The binder, an antibody Fv, covers a patch of helices and connecting loops on a DUF6626 family protein from Roseobacteraceae. This surface mixes exposed backbone, leucines and charged side chains.

Target sequence: MDNGILAEVRDGVHAAGLISSNAQFCQLWLGKSECYMRSLRFSGSQPSADALATCAARLAHTASELRAQGKHSSAADLDQLRVRTYQALDQRALDQLQRKGICV

Starting Fv: VH: QVQLVQSGAEVKKPGASVKVSCKASGYLSDYYEINWMRQAPGQGLEWMGWINDHKGNKTYADKFQGRVTFTLDTSISTAYMELSRLRSDDTAVYYCARSDLDDDPMREYWGQGTLVTVSS VL: DVVMTQSPLSLPVTLGQPASISCRSSQSNVYANGISLLHWYLQKPGQSPQLLIYLASNRASGVPDRFSGSGSGTDFTLKISRVEAEDVGVYYCMQQYLVTYTFGQGTKLEIK

Computed backbone of the complex, before any changes:
């Protein structure tokens, strides 16, 4: 099962024990309906910018909470997922600029 | 449909250890989490911790840290909970519960419970 | 540590009347859309617990629509619009905070 960056983050936060279901990931980490990941897979669509931004914010906040509880290895794992999430968001912005002829 | 079957009731002396098994059968997915709970007679549910299928990543509730060990044998779809240095107040029914990440909608399956009695 | 406080602990109800159970968390756990990682369970006499409500307000499969959950942050409520005989048992709330889970003390619902 693979929806690119969001699947990578979902699997990573599941490994850390932060979620136990797709419903939790979609609703709590993306701010979307529980069917969001399934809908992207069927349509072949890329994640929306607001889903990516919400996910990155949740990763940062949760990593901060994990550090406060001394769970530094898990926090570092989330920090790495956040970097990957921002890379995906940046690529969406770059694609937007290229469609408008601003950037090559 | 997923079913969880736990090992049978056990009677132990104080200071001993007990190992409870939880075998999953049916349509199993790859990514899952097993939670362990217990319930002393006439009392409420108490969470003991979880283990998942990512290299046996786990968390123990603080109360049980140092006395409980969770393991998985993925080849037979079985989770184990071992509680050591048993005391009389460890007398309880012990439950496993399983959640599969890929279940849509969300589902949670519970074992039938295992009574562990600790008496002298 | 998270402390979950349920009230009431004992709830005698007349058949057909509404029931309400409250659950308060010592620590807020609010996520996107205001949704909280809080679940409700029912343990019927002689049975294992079963999931009733997940993510504060979603009914689990097969749960009648007379059950509803609400709340966010630290205060949560389970409501039964009309109590039936099959609703007898002990109701637990459970919150996940980061990687840990905490059950409330339970509310025993009985028909008076």
């Amino acid at each position: 099962m693979d929806n690119g960056i969001l699947a990578e983050v979902r699997d990573g936060v599941h490994a850390a024990g932060l979620i136990s279901s797709n419903a939790q990931f979609c609703q709590l980490w993306l701010g979307k309906s529980e069917c969001y990941m399934r809908s992207l897979r069927f349509s072949g669509s890329q994640p929306s910018a607001d889903a990516l931004a919400t996910c990155a914010a949740r990763l940062a906040h949760t990593a901060s909470e994990l550090r406060a509880q001394g769970k530094h290895s898990s926090a570092a794992d989330l920090d790495q997922l956040r970097v990957r999430t921002y890379q995906a968001l940046d690529q969406r912005a770059l694609d937007q600029l290229q469609r408008k002829g601003i950037c090559v | 449909q997923v079913q969880l079957v736990q090992s049978g009731a056990e009677v132990k002396k104080p200071g001993a250890s007990v190992k409870v098994s939880c075998k999953a059968s049916g349509y199993l997915s790859d990514y899952y989490e097993i939670n362990w709970m217990r319930q002393a007679p006439g009392q409420g549910l108490e969470w003991m911790g979880w283990i998942n299928d990512h290299k046996g990543n786990k968390t123990y509730a603080d109360k049980f840290q140092g006395r409980v060990t969770f393991t998985l044998d993925t080849s037979i779809s079985t989770a184990y909970m071992e509680l050591s240095r048993l005391r009389s107040d460890d007398t309880a029914v012990y439950y496993c519960a399983r959640s599969d990440l890929d279940d849509d909608p969300m589902r949670e399956y519970w074992g039938q419970g295992t009574l562990v009695t600790v008496s002298s | 540590d998270v402390v979950m406080t349920q009230s009431p602990l004992s709830l005698p109800v007349t058949l057909g009347q509404p029931a309400s159970i409250s659950c308060r968390s010592s620590q807020s756990n609010v996520y996107a859309n205001g949704i909280s990682l809080l679940h409700w369970y029912l343990q019927k006499p002689g049975q294992s617990p079963q999931l009733l409500i997940y993510l504060a307000s979603n009914r689990a499969s097969g749960v009648p629509d007379r059950f509803s959950g609400s709340g966010s942050g630290t205060d949560f409520t389970l409501k039964i619009s009309r109590v039936e005989a099959e609703d007898v048992g002990v109701y637990y709330c459970m919150q996940q905070y980061l990687v840990t889970y905490t059950f409330g003390q339970g509310t025993k619902l009985e028909i008076k």

All structures and binding outcomes here are computed, not measured. Binder residues carry HC (heavy chain) or LC (light chain), and numbering is sequential along each chain. Each variant is ranked against the parent, the best design so far.

## LC Y31D

Problem: How does LC Y31D, an acid in place of a ring in CDR-L1, fare?

Solution: It ranks about level with the parent, which stays. Tyrosine rests against target L28 and R58; aspartate gives up L28 but forms a salt bridge with R58, perhaps an even trade.

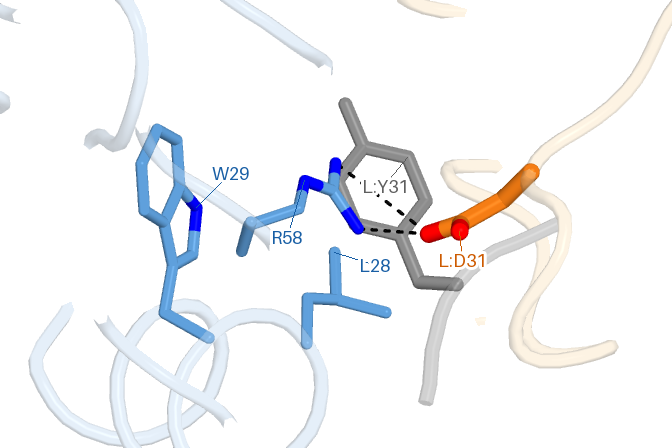
LC Y31D, with the old side chain gray, the new one orange and target L28, W29 and R58 blue. In every panel, a dashed line is a polar contact in that particular model; a bond that most other predictions lack is treated as absent in the text.

## HC L101F

Problem: What does the larger side chain of HC L101F do in CDR-H3?

Solution: It brings a predicted loss and is dropped. Phenylalanine keeps leucine's packing against target R10, H14 and S21 and the backbone hydrogen bond to N22, and also reaches I19 and S20. However, contacts with target D11 and Q27 disappear elsewhere, suggesting that the ring fits at the expense of the wider interface.

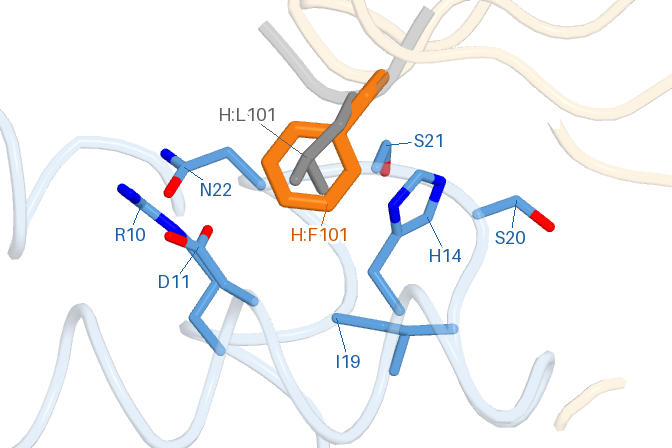
HC L101F among target R10, H14, I19, S20, S21 and N22.

## LC Y31F

Problem: What happens when LC Y31F removes a hydroxyl from CDR-L1?

Solution: The prediction hardly moves, and the parent stands. The ring still lies against target R58 and exchanges L28 for A57, so the hydroxyl appears dispensable.

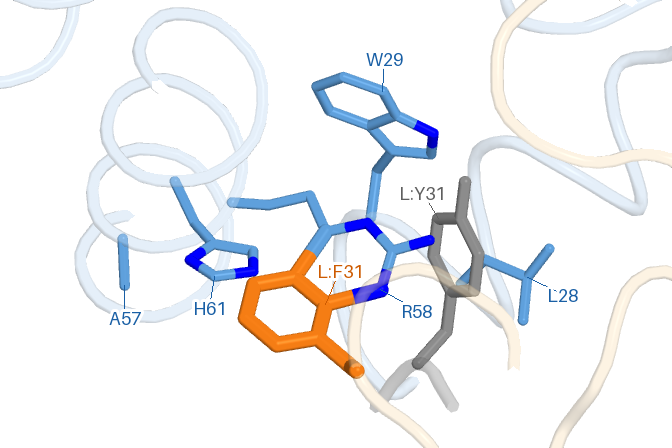
LC Y31F near target L28, A57 and R58.

## LC Y31I

Problem: And LC Y31I, a branched aliphatic residue at the same site?

Solution: This variant ranks far lower and is discarded. Tyrosine meets target L28 and R58, but with isoleucine the binder cannot be placed reliably, leaving no contacts to compare. Since aspartate is tolerated, branching next to the backbone is a likelier cause than the missing ring.

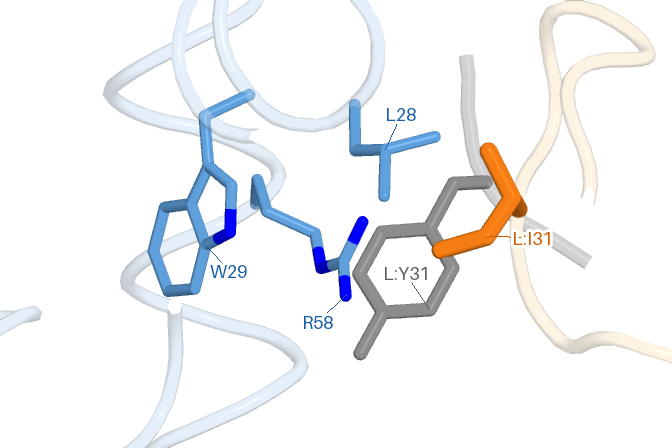
LC Y31I with target L28, W29 and R58.

## HC N57M

Problem: HC N57M trades an amide for a thioether in CDR-H2. What follows?

Solution: A large predicted loss follows, so asparagine stays. It hydrogen-bonds to the backbone of target A15, a role methionine cannot fill. That may be the cause, though the variant's pose is too uncertain to tell.

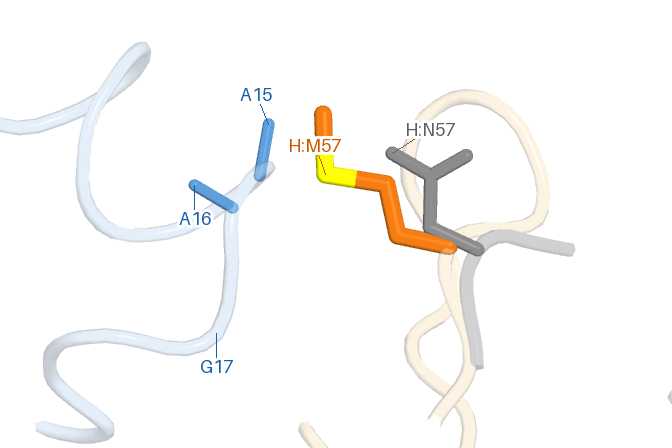
HC N57M laid onto the parent's pose, beside target A15, A16 and G17.

## HC N52L

Problem: Where does HC N52L, similar in size but nonpolar, rank in CDR-H2?

Solution: It comes out far behind in the prediction and is set aside. Asparagine hydrogen-bonds to the backbone of target H14 and A15, whereas leucine leans on D11 and H14 in a different pose. Those bonds probably help position the binder.

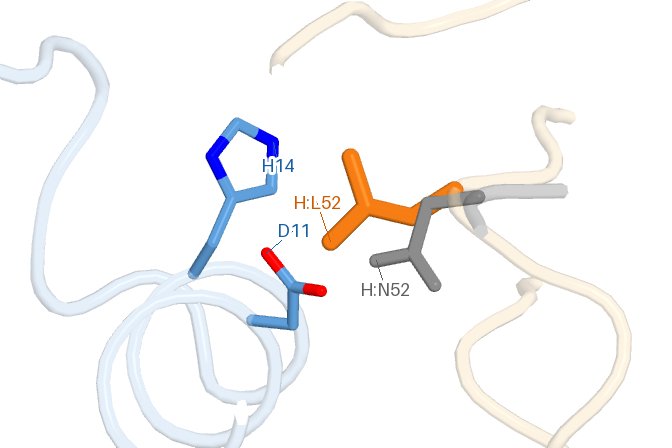
HC N52L near target D11 and H14, with the parent laid onto the new pose.

## HC D100N

Problem: What comes of neutralizing a CDR-H3 acid with HC D100N?

Solution: The variant ranks higher and becomes the parent. Aspartate only grazes target S20, and asparagine only grazes S20 and S21, so the contacts do not explain the result. Possibly a neutral amide is easier to withdraw from water than a carboxylate.

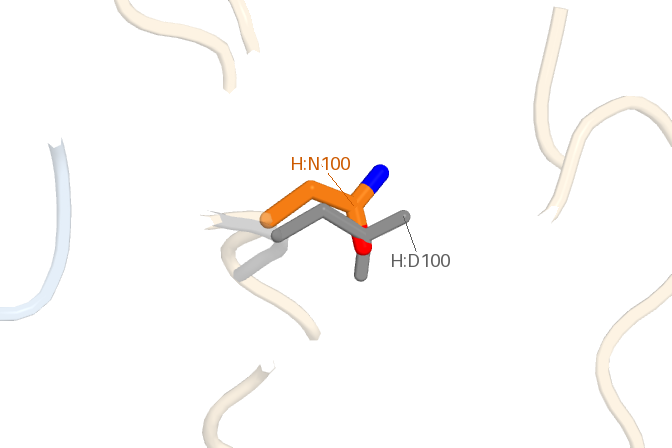
HC D100N, with no target residue near enough to draw.

## HC Y32F

Problem: How does HC Y32F, which strips a hydroxyl from CDR-H1, compare?

Solution: It roughly ties and is not kept. Either ring just brushes target H14. Elsewhere, hydrogen bonds to the backbone of target L28 and G31 are lost without evident cost.

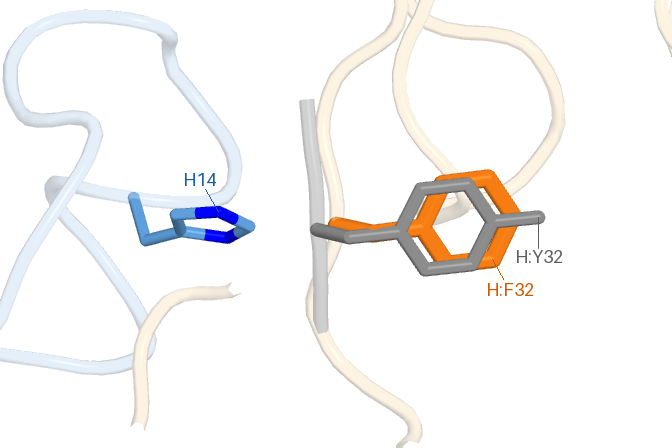
HC Y32F beside target H14.

## HC E33I

Problem: What if HC E33I makes a CDR-H1 acid hydrophobic?

Solution: The change is expected to enhance affinity and is carried forward. Glutamate skims target H14, G17, I19 and S20, while isoleucine settles against S20. Removing an unpaired charge and gaining that contact may outweigh the contacts lost elsewhere with target H14 and L28.

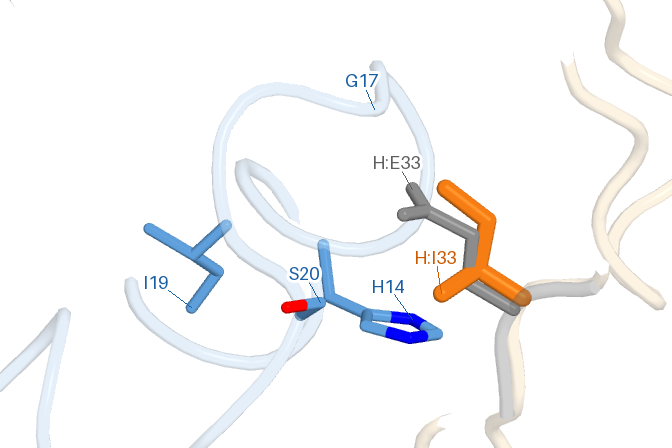
HC E33I facing target H14, G17, I19 and S20.

## HC Y31K

Problem: HC Y31K puts a positive charge in CDR-H1. With what result?

Solution: It gives a predicted gain, making this the new parent. Tyrosine has only glancing contact with target D11 and H14, whereas lysine packs against D11. Their opposite charges plausibly help, although no salt bridge is modelled.

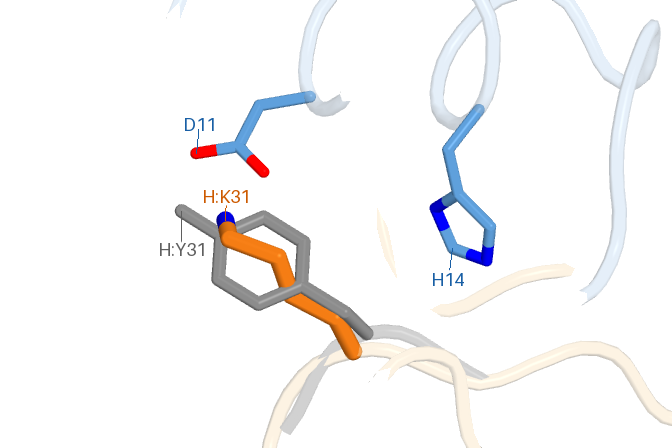
HC Y31K near target D11 and H14.

## HC D53P

Problem: How does the design respond to HC D53P, a proline in CDR-H2?

Solution: It ranks far lower, and the parent is retained. Aspartate scarcely reaches target H14 and proline makes no lasting contact, but HC N52 and HC L101 lose their hydrogen bonds to the backbone of target H14 and N22, respectively. Proline's rigid ring may reshape the loop, and a new salt bridge from HC K55 to target D77 does not compensate.

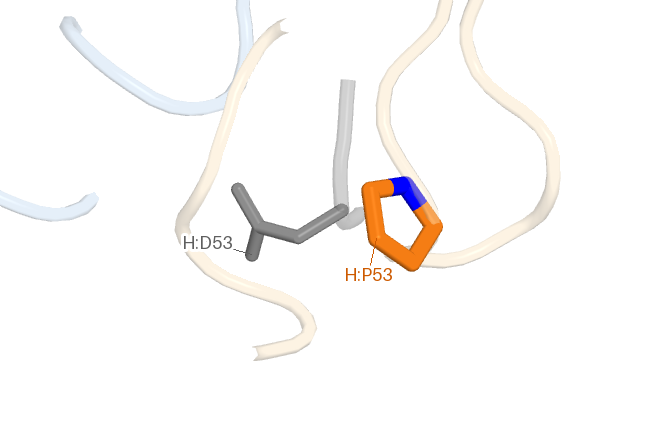
HC D53P, with the parent laid onto the new pose and no target residue in range.

## HC Y32F on the current parent

Problem: What does HC Y32F do now that both its neighbours have changed?

Solution: The ranking is again about even, so tyrosine remains. Both rings sit at the fringe of target H14, and the hydroxyl seems to contribute little.

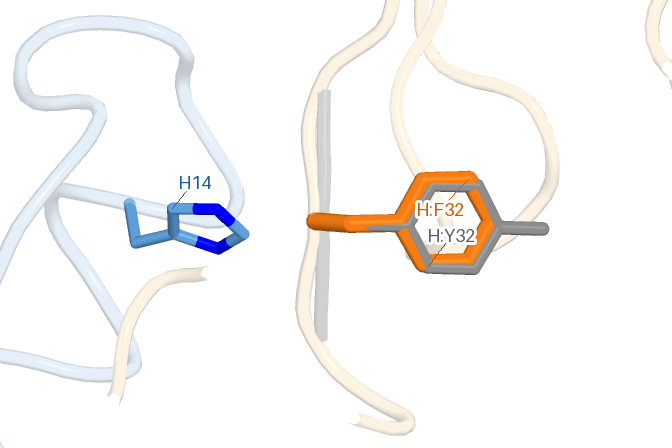
HC Y32F next to target H14.

## HC I33N

Problem: Where does HC I33N, a neutral polar residue in CDR-H1, land?

Solution: It lands alongside the parent in the prediction, and isoleucine stays. Packing against target S20 gives way to a hydrogen bond, and LC Y101 also bonds to that serine. Isoleucine's advantage over glutamate therefore probably reflects neutrality or contact with the serine more than hydrophobicity.

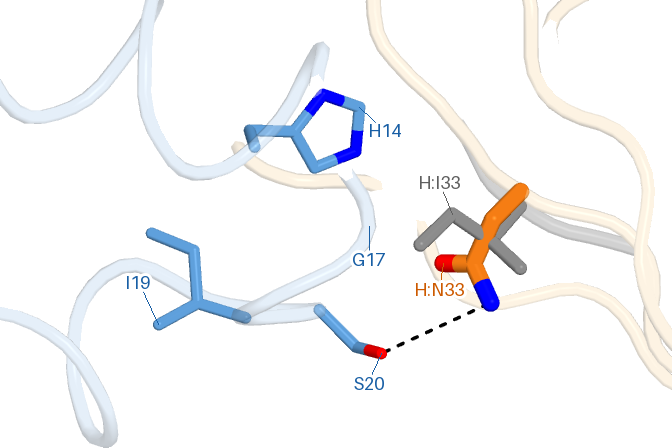
HC I33N with target H14, G17, I19 and S20.

## HC D104E

Problem: What is the effect of lengthening a CDR-H3 acid through HC D104E?

Solution: Predicted affinity is about the same, and the parent holds. Both acids form a salt bridge with target R38, and glutamate adds packing against it. The pair seems to tolerate either length.

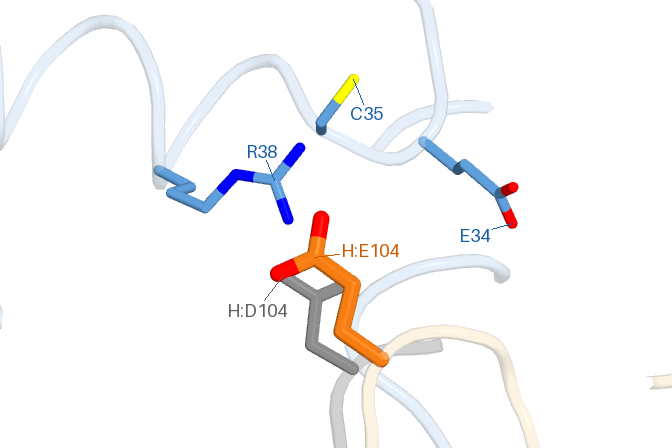
HC D104E near target E34, C35 and R38.

## LC V30A

Problem: How does trimming a CDR-L1 side chain with LC V30A turn out?

Solution: The change is neutral in the ranking and is not adopted. Valine only brushes target R58 and alanine has no stable contact, so there is apparently little to lose.

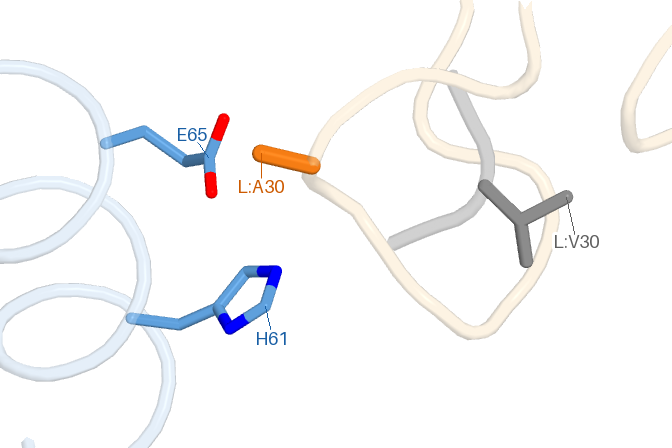
LC V30A near target H61 and E65, with the parent laid onto the new pose.

## LC Y31E

Problem: What about LC Y31E, a long, flexible acid in CDR-L1?

Solution: It comes out roughly even in the prediction, leaving the parent in place. Tyrosine's packing against target L28 and R58 goes, and glutamate finds no steady partner. This supports the inference that isoleucine's penalty here comes from its shape.

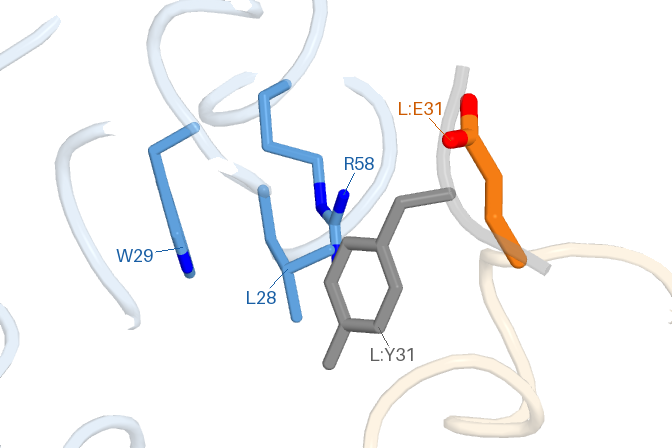
LC Y31E with target L28, W29 and R58.

## LC V30L

Problem: How does LC V30L, which enlarges a CDR-L1 side chain, rank?

Solution: It ranks with the parent and is not taken up. Valine's faint touch on target R58 disappears, and leucine makes no persistent contact. Contacts with target G17, L28 and G31 also lapse elsewhere, without apparent penalty.

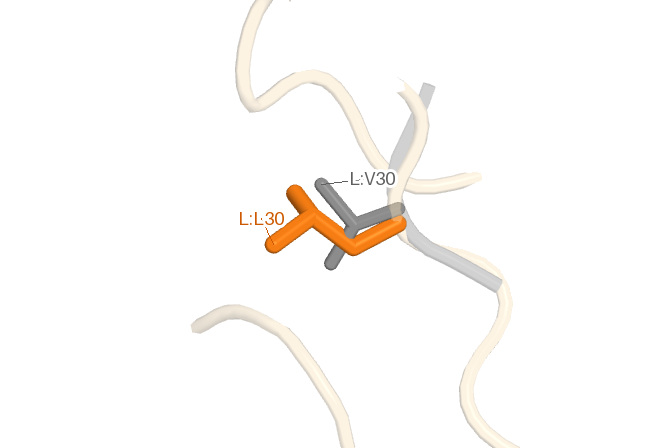
LC V30L, with no target residue close enough to show.

## What this target wants

The best design combines HC D100N, HC E33I and HC Y31K. It ranks far higher than the start, and its interface is predicted with confidence.

Final Fv: VH: QVQLVQSGAEVKKPGASVKVSCKASGYLSDKYIINWMRQAPGQGLEWMGWINDHKGNKTYADKFQGRVTFTLDTSISTAYMELSRLRSDDTAVYYCARSNLDDDPMREYWGQGTLVTVSS VL: DVVMTQSPLSLPVTLGQPASISCRSSQSNVYANGISLLHWYLQKPGQSPQLLIYLASNRASGVPDRFSGSGSGTDFTLKISRVEAEDVGVYYCMQQYLVTYTFGQGTKLEIK

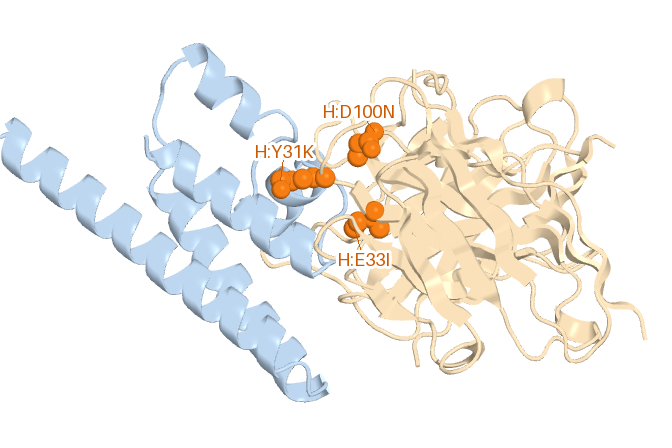
The final complex, with the target pale blue, the binder pale orange and the side chains changed from the start as orange spheres.

The predictions favor a binder that hydrogen-bonds to the target's exposed backbone. The amides of HC N52 and HC N57 do this around target H14 and A15. HC L101 pairs its own backbone with that of target N22, and leucine is preferred there to the bulkier phenylalanine. Nearby, the favored residues are lysine at HC 31 facing target D11, isoleucine or asparagine at HC 33 against target S20, and asparagine at HC 100. Either acid at HC 104 pairs with target R38.

In the model, LC I35, LC L37 and LC L55 surround target L28 with aliphatic side chains, and LC L98 covers target L18, though no variant tests these positions. LC 31 accepts aromatic or acidic residues, and LC 30 accepts aliphatic residues of different sizes.

The predictions disfavor nonpolar replacements for the CDR-H2 asparagines, proline at HC 53, isoleucine at LC 31, and acids at HC 33 or HC 100.